# Antibody substitutions against an Enterococcus LysM domain protein

The starting design was an antibody Fv seated across helical, strand and loop residues of a LysM domain protein from Enterococcus.

Target: MAKEKKASSKEENKKELSKTTQKTIHTVSEGETASEIATRYHMSLRKLLDLNELESSNQVTEGIRLLVE

Starting design: VH: QVQLQQSGPRLVRPSQTLSLTCAISGDSGKKGLVYWSWIRQSPSRGLEWLGRTSTSRTGKNDYAVSVKSRITVNPDTSRNQFTLQLNSVTPEDTALYYCARFDFQTMAFDIWGQGTLVTVSS VL: QSALTQPASVSGSPGQSITISCTGTSSDIGYWDFVSWYQQHPDKAPKVLLYEVSKRASGVSSRFSGSKSGNTASLTISGLQAEDQADYHCSSLDSNFRWVFGGGTKLTVL

Predicted complex (target, then binder):
Amino acid sequence: MAKEKKASSKEENKKELSKTTQKTIHTVSEGETASEIATRYHMSLRKLLDLNELESSNQVTEGIRLLVE
Amino acid sequence: QVQLQQSGPRLVRPSQTLSLTCAISGDSGKKGLVYWSWIRQSPSRGLEWLGRTSTSRTGKNDYAVSVKSRITVNPDTSRNQFTLQLNSVTPEDTALYYCARFDFQTMAFDIWGQGTLVTVSS
Amino acid sequence: QSALTQPASVSGSPGQSITISCTGTSSDIGYWDFVSWYQQHPDKAPKVLLYEVSKRASGVSSRFSGSKSGNTASLTISGLQAEDQADYHCSSLDSNFRWVFGGGTKLTVL
């Protein structure tokens, strides 16, 4: 859902080369699946689940907060 | 229900290492991301978060800038505990030390240990 | 000193309402909605009262409420009772994913 609270300042453009990777927090929206979230944040499903100490994707339900990278 | 029990010495001499252990007991029946944390309290600084570790296989520690050069927090999953080591202590490190669980779903410290008053003195 | 500013003390009479402020910056209170409040009685560990600005922890009386505007969070205790006499601490997650605390407020019930 909404998650742009901590993004780097602006899309940098070109000259700014590397911005550090930051952790952010994603709150699961109604109907959203763990696979969709993993894809959105460029993570494998296994990595998403392990990072959040979850055993299976069915624990990813609406309103749950997930740490994403 | 989860409980935290602290142990460790109450008197440490200047320049030595302060070491504390927090044992985790009980079973919530549910897993999810938590951070195991150390927080200390002194009259001059109030509550001060020191650092955290995670039980996640890929979890990473993080520490307050003020102590980052001297602190280590280590998980010990085989003994269901975690530890604090603070090197090169001075009398300014005298404080009541707490371990606490940070729950990622509430974003708060929802379980605290009983506290250990550590005095740093000659 | 503490990253968040709280008044050192506040007082009130039984039955009154009091409010404790907690002021930070756009890098902590102003960055997330992850402010929590803790009550601490003498010789006891802190106990969470509120999380996520205004949500009450289990078993916490509805007399405790929380709010936030800009960089300032507030804890309000209505219908003040003698057992509310304690220290109150605010805390916030900051933009670096670390916790910061206020200096604490001693509430006296007169």
């Amino acid at each position: 859902m909404a998650k742009e609270k901590k993004a780097s300042s602006k899309e940098e453009n070109k000259k700014e080369l590397s911005k550090t990777t930051q952790k952010t927090i994603h709150t699961v929206s109604e109907g959203e699946t763990a696979s969709e979230i993993a894809t959105r944040y460029h993570m494998s499903l296994r990595k998403l689940l392990d990072l959040n100490e979850l055993e299976s994707s069915n624990q990813v339900t609406e309103g749950i907060r997930l740490l994403v990278e | 229900q989860v409980q935290l029990q602290q142990s460790g010495p109450r008197l440490v001499r200047p320049s030595q290492t302060l070491s504390l252990t927090c044992a985790i007991s009980g079973d919530s029946g549910k897993k999810g991301l938590v951070y195991w944390s150390w927080i200390r309290q002194s009259p001059s600084r109030g509550l001060e978060w020191l650092g955290r570790t995670s039980t996640s296989r890929t979890g990473k520690n993080d520490y307050a800038v003020s102590v980052k050069s001297r602190i280590t927090v280590n998980p010990d999953t085989s003994r269901n505990q975690f530890t604090l080591q603070l090197n090169s202590v001075t009398p300014e490190d005298t404080a009541l030390y707490y371990c606490a669980r940070f729950d990622f779903q509430t974003m708060a410290f929802d379980i605290w240990g009983q506290g250990t008053l550590v005095t740093v003195s000659s | 000193q503490s990253a968040l500013t709280q008044p050192a003390s506040v007082s009130g009479s039984p039955g009154q309402s009091i409010t404790i402020s907690c002021t930070g910056t756009s890098s902590d209170i102003g960055y997330w909605d992850f402010v929590s409040w803790y009550q601490q009685h003498p010789d006891k560990a802190p106990k969470v009262l509120l999380y996520e600005v205004s949500k009450r922890a289990s078993g916490v009386s509805s007399r405790f409420s929380g709010s936030k505007s800009g960089n300032t969070a507030s804890l309000t205790i209505s219908g003040l009772q003698a057992e509310d006499q304690a220290d109150y601490h605010c805390s916030s997650l900051d933009s670096n994913f670390r916790w910061v605390f206020g200096g604490g407020t001693k509430l006296t019930v007169l």

Numbering runs sequentially along each chain. Nothing was measured in a laboratory: structures and outcomes alike were computed predictions.

Heavy-chain CDR-H1 and CDR-H2 met target D50, N52 and E53. CDR-H3 lay across target strand residues I25 and R65 to L67. Light-chain aromatics gathered around target I25, and light-chain E52 formed a salt bridge with target R65. This design was the first reference, the running best against which a step was compared.

## Step 1

Heavy-chain L33→H with light-chain W32→E was predicted to be detrimental to binding. The leucine had packed against target N52, E53 and L67, sharing a backbone hydrogen bond with N52, while the tryptophan covered target I25. Polar replacements plausibly weakened this packing, but the variant could not be placed reliably.

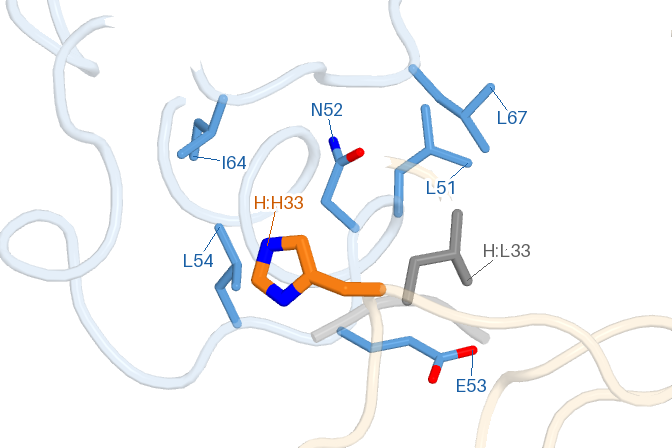
Heavy-chain L33→H near target N52, E53 and L67, with the old side chain gray, the new orange and target residues blue. Dashes in these pictures mark polar contacts in a single prediction; some don't hold up in repeat predictions, and the text doesn't count them.

## Step 2

Relative to the reference, heavy-chain K31→A with S56→G probably bound worse, as modelled. The lysine had only grazed target L54, whereas the serine hydrogen-bonded with target E53 and the backbone of D50. Glycine lacks a hydroxyl and loosens loops, but with the pose uncertain, neither substitution could be singled out.

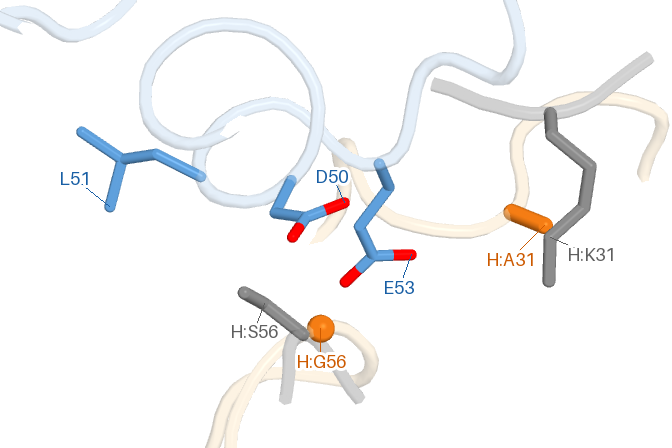
Heavy-chain S56→G and K31→A, overlaid on the earlier pose, with target D50, L51 and E53.

## Step 3

Predicted binding after heavy-chain T58→Y was much stronger. In CDR-H2, threonine had scarcely reached target L51, while tyrosine lay against the target's helical K47 and D50. The broad ring apparently outweighed a lost hydrogen bond between heavy-chain T55 and target E53. This became the reference.

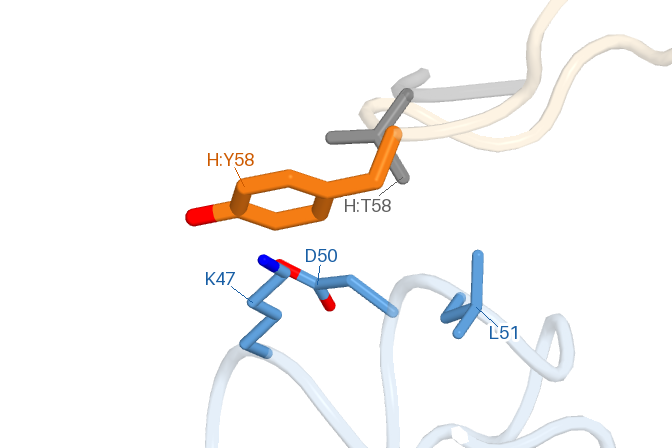
Heavy-chain T58→Y beside target K47, D50 and L51.

## Step 4

Heavy-chain F104→R was expected to lower affinity sharply. This CDR-H3 ring had rested on target I25, R65, L66 and L67. No dependable pose emerged, but arginine presumably suited neither the hydrophobic surface nor the positive charge of target R65.

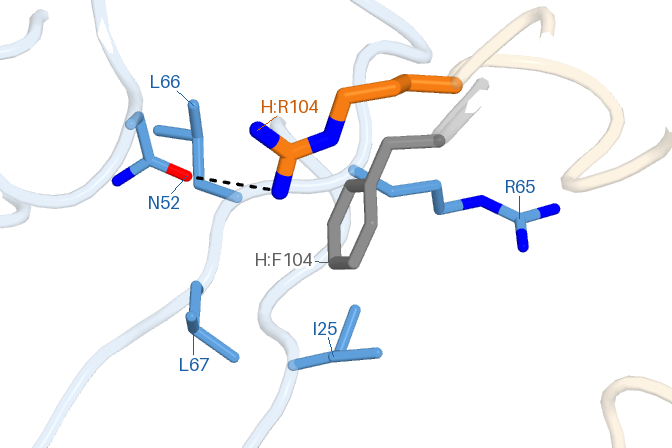
Heavy-chain F104→R with target I25, R65, L66 and L67.

## Step 5

The heavy chain received G32→Y and F104→L. A large predicted impairment followed. The pose shifted: leucine met target N52 instead of the strands, and tyrosine reached target Q59, whereas glycine had skirted target N52 to L54. Hydrophobicity alone may not have replaced the ring, although added bulk in CDR-H1 could also have moved the binder.

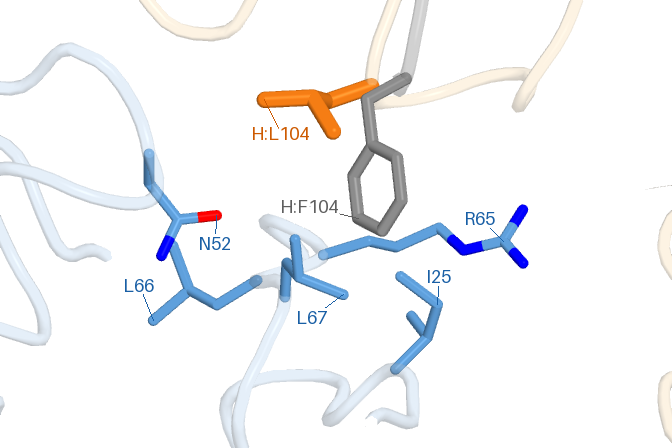
Heavy-chain F104→L with target I25, N52, R65 and L67.

## Step 6

Heavy-chain Y58→W with light-chain D33→T was roughly neutral for predicted binding. Tryptophan kept tyrosine's packing against target K47 and D50, suggesting that either ring could serve. The light-chain substitution gave up only a marginal contact with target K3. The reference stayed unchanged.

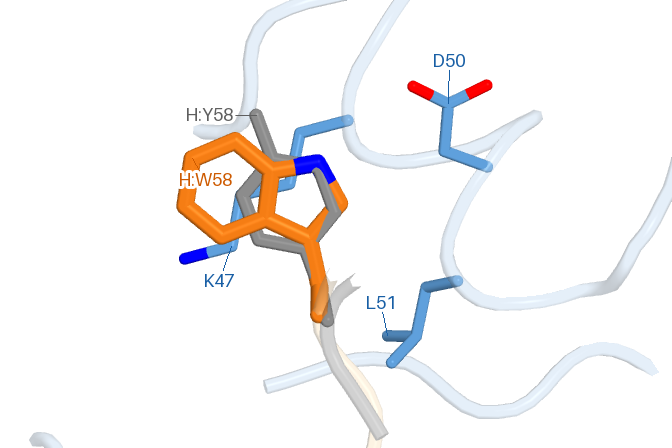
Heavy-chain Y58→W beside target K47, D50 and L51.

## Step 7

Against the reference, heavy-chain S56→L was predicted to bind far worse. Serine had hydrogen-bonded to the target backbone at D50 and L51; leucine retained only the packing against target E53. Heavy-chain L33 also lost its backbone bond to target N52. The site seemed to need a small hydrogen-bonding side chain.

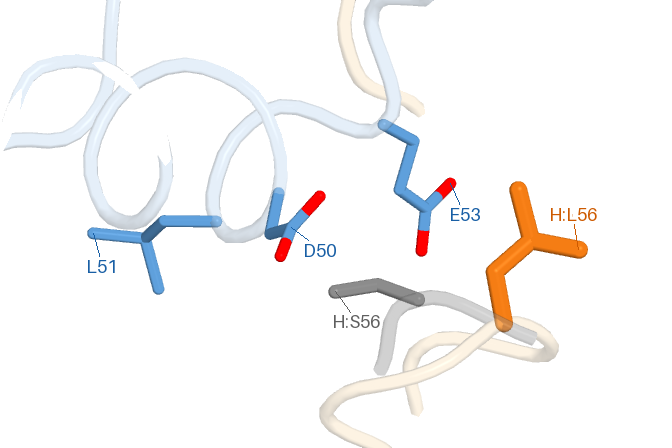
Heavy-chain S56→L near target D50, L51 and E53.

## Step 8

Computed binding after heavy-chain S56→Q and light-chain F97→M was much weaker. The pair removed the serine hydroxyl that held the target backbone and a CDR-L3 ring covering target K23, T24, I25 and L67. Glutamine, though polar, may have been too long, but the new pose was unresolved and the effects inseparable.

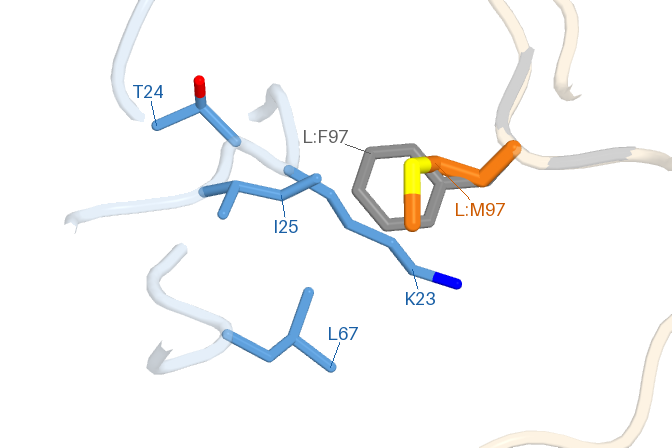
Light-chain F97→M, overlaid on the earlier pose, with target K23, T24, I25 and L67.

## Step 9

Heavy-chain Y35→F with T55→I was expected to raise affinity. Isoleucine packed against target E53, which threonine had only brushed, while either ring at heavy-chain position 35 made little contact with target L67. Glutamate's carbon stem can support nonpolar packing, a possible explanation, although neither substitution was tested alone. Both entered the reference.

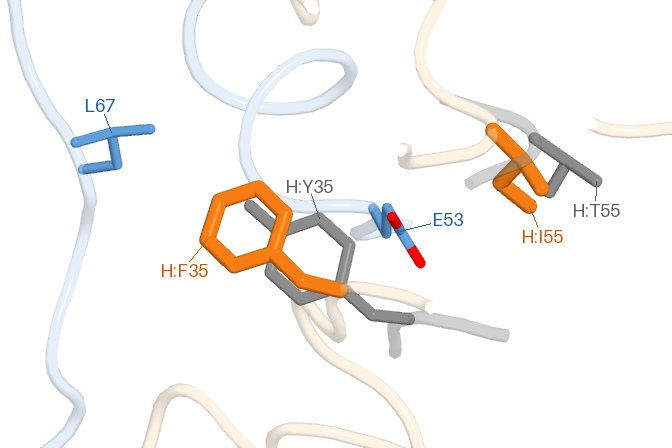
Heavy-chain T55→I and Y35→F with target E53 and L67.

## Step 10

Heavy-chain I55→T was combined with light-chain W32→Y. Modelled binding suffered. Threonine hydrogen-bonded to target E53 in place of isoleucine's packing, and tyrosine, like tryptophan, lay against target I25. Reduced nonpolar surface at either site might have cost more than the new bond supplied.

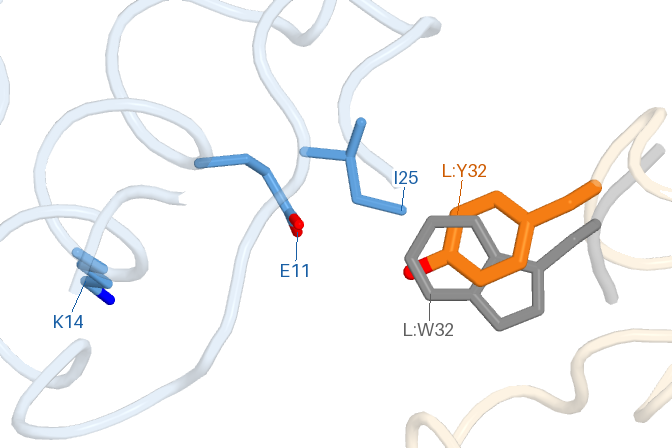
Light-chain W32→Y with target E11, K14 and I25.

## Step 11

Heavy-chain Y58→D with light-chain Y31→Q was detrimental to predicted binding. Aspartate formed a salt bridge with target K47 but lost the packing against D50. Neither residue at light-chain position 31 held a steady contact, though neighbouring W32 lost its packing against target I25. An exposed charge pair may have been a poor exchange for a ring.

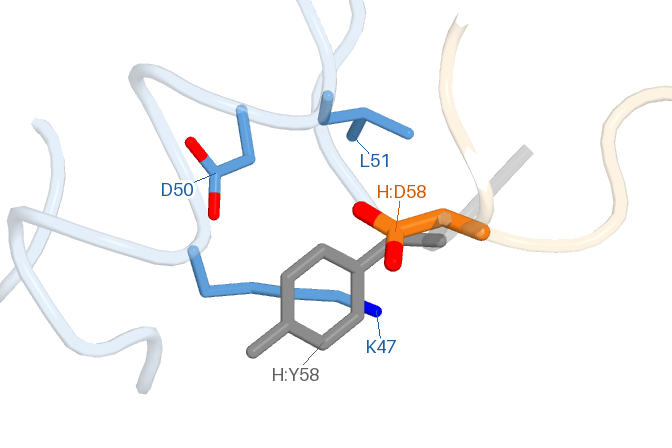
Heavy-chain Y58→D beside target K47, D50 and L51.

## Step 12

With light-chain W32→K and F34→Q, the design was predicted to bind worse than the reference. Both CDR-L1 rings had covered target I25, and phenylalanine also met target R65. Lysine merely grazed target T24, and glutamine I25, suggesting that flexible polar chains shielded this patch poorly.

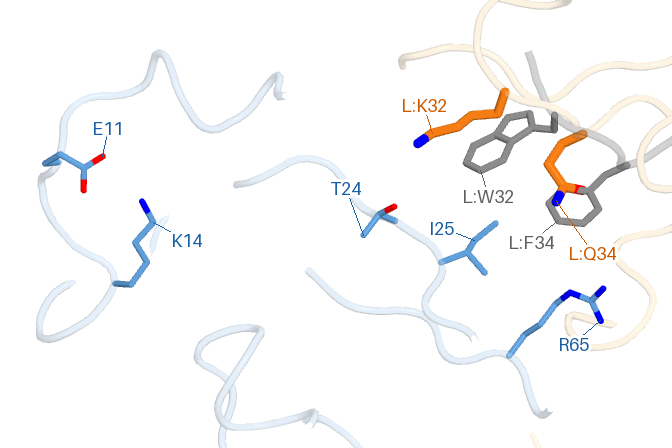
Light-chain F34→Q and W32→K with target T24, I25 and R65.

## Step 13

Modelled binding after heavy-chain S54→R and light-chain F97→D was weaker. Where serine had hardly touched target E53, arginine formed a salt bridge and also bonded to the backbone of target L51. Aspartate traded the ring's broad packing for a hydrogen bond to target T24. Heavy-chain G32 and L33 lost their backbone bonds to the target, and the new polar contacts apparently failed to compensate.

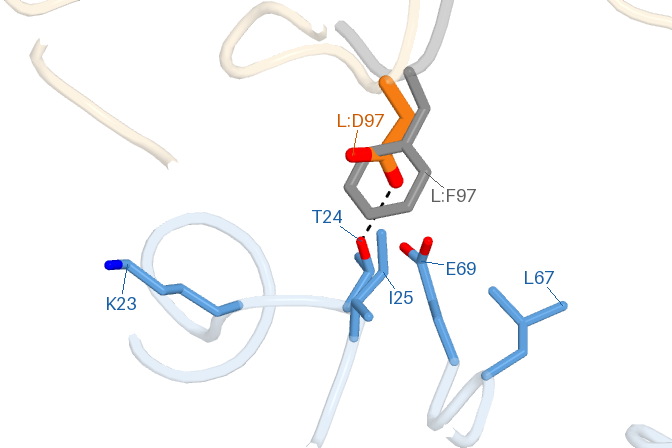
Light-chain F97→D with target K23, T24, I25, L67 and E69.

## Step 14

Heavy-chain K60→S was expected to leave affinity essentially intact. Lysine had made no persistent target contact, and serine only brushed target K23, consistent with a peripheral CDR-H2 position. The substitution was not carried forward.

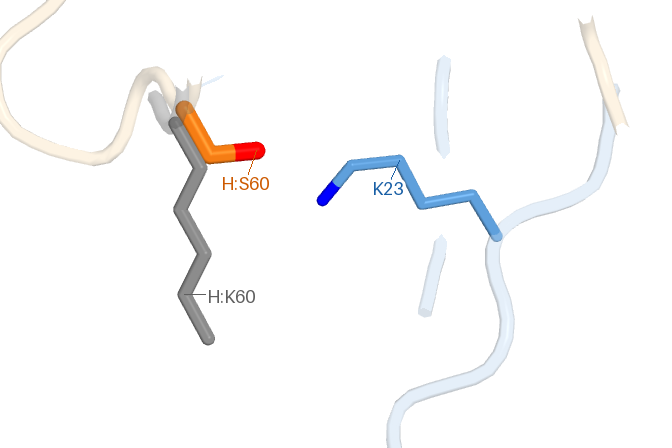
Heavy-chain K60→S near target K23.

## Step 15

The light chain received F97→L and W99→T. Predicted binding was enhanced. Leucine kept the packing against target K23, T24 and I25 but not L67, and neither residue at light-chain position 99 steadily touched the target. Heavy-chain M107 gained contact with target I25, hinting at repacking, though the contacts did not clearly explain the gain. Both substitutions were kept.

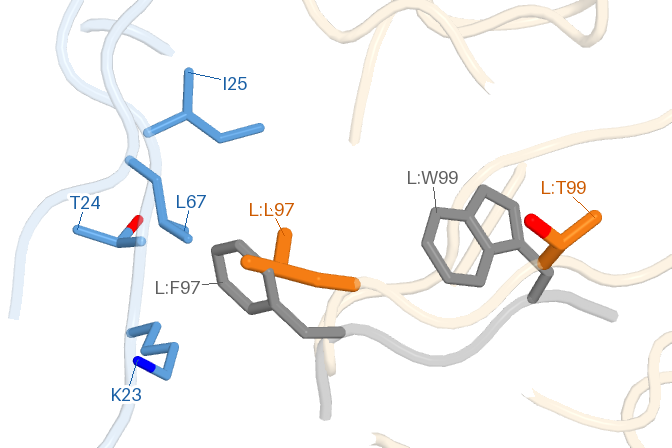
Light-chain F97→L and W99→T with target K23, T24, I25 and L67.

## What the predictions favored

The best design carried heavy-chain Y35→F, T55→I and T58→Y with light-chain F97→L and W99→T. It had a confidently modelled interface and was predicted to bind far better than the start.

Final design: VH: QVQLQQSGPRLVRPSQTLSLTCAISGDSGKKGLVFWSWIRQSPSRGLEWLGRTSISRYGKNDYAVSVKSRITVNPDTSRNQFTLQLNSVTPEDTALYYCARFDFQTMAFDIWGQGTLVTVSS VL: QSALTQPASVSGSPGQSITISCTGTSSDIGYWDFVSWYQQHPDKAPKVLLYEVSKRASGVSSRFSGSKSGNTASLTISGLQAEDQADYHCSSLDSNLRTVFGGGTKLTVL

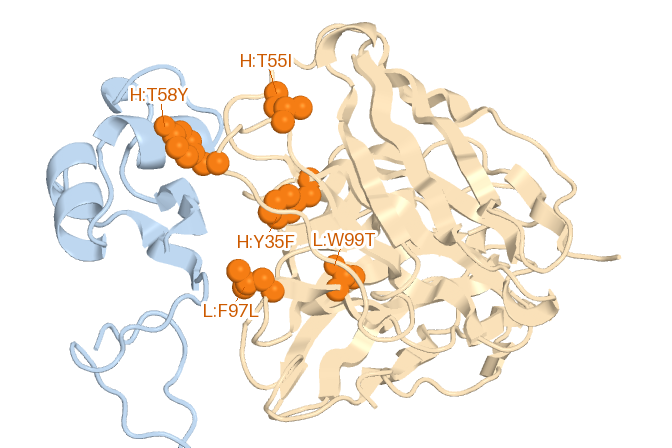
The final complex, with the target pale blue, the binder pale orange and side chains differing from the start as orange spheres.

Over the target strands, around I25, R65 and L67, the predictions favored hydrophobic cover: phenylalanine at heavy-chain 104, aromatic light-chain W32 and F34, and leucine at light-chain 97 alongside T99. The light-chain preferences rested on paired substitutions. Heavy-chain Q105 and light-chain E52, never varied, supplied polar contacts to target R65.

Along target K47 to E53, they favored an aromatic ring at heavy-chain 58, a small hydrogen-bonding serine at 56 and, less certainly, aliphatic side chains at 33 and 55. They disfavored positive charge at heavy-chain 104, bulk at heavy-chain 56, and variants that traded broad nonpolar packing for polar side chains, even when a salt bridge resulted.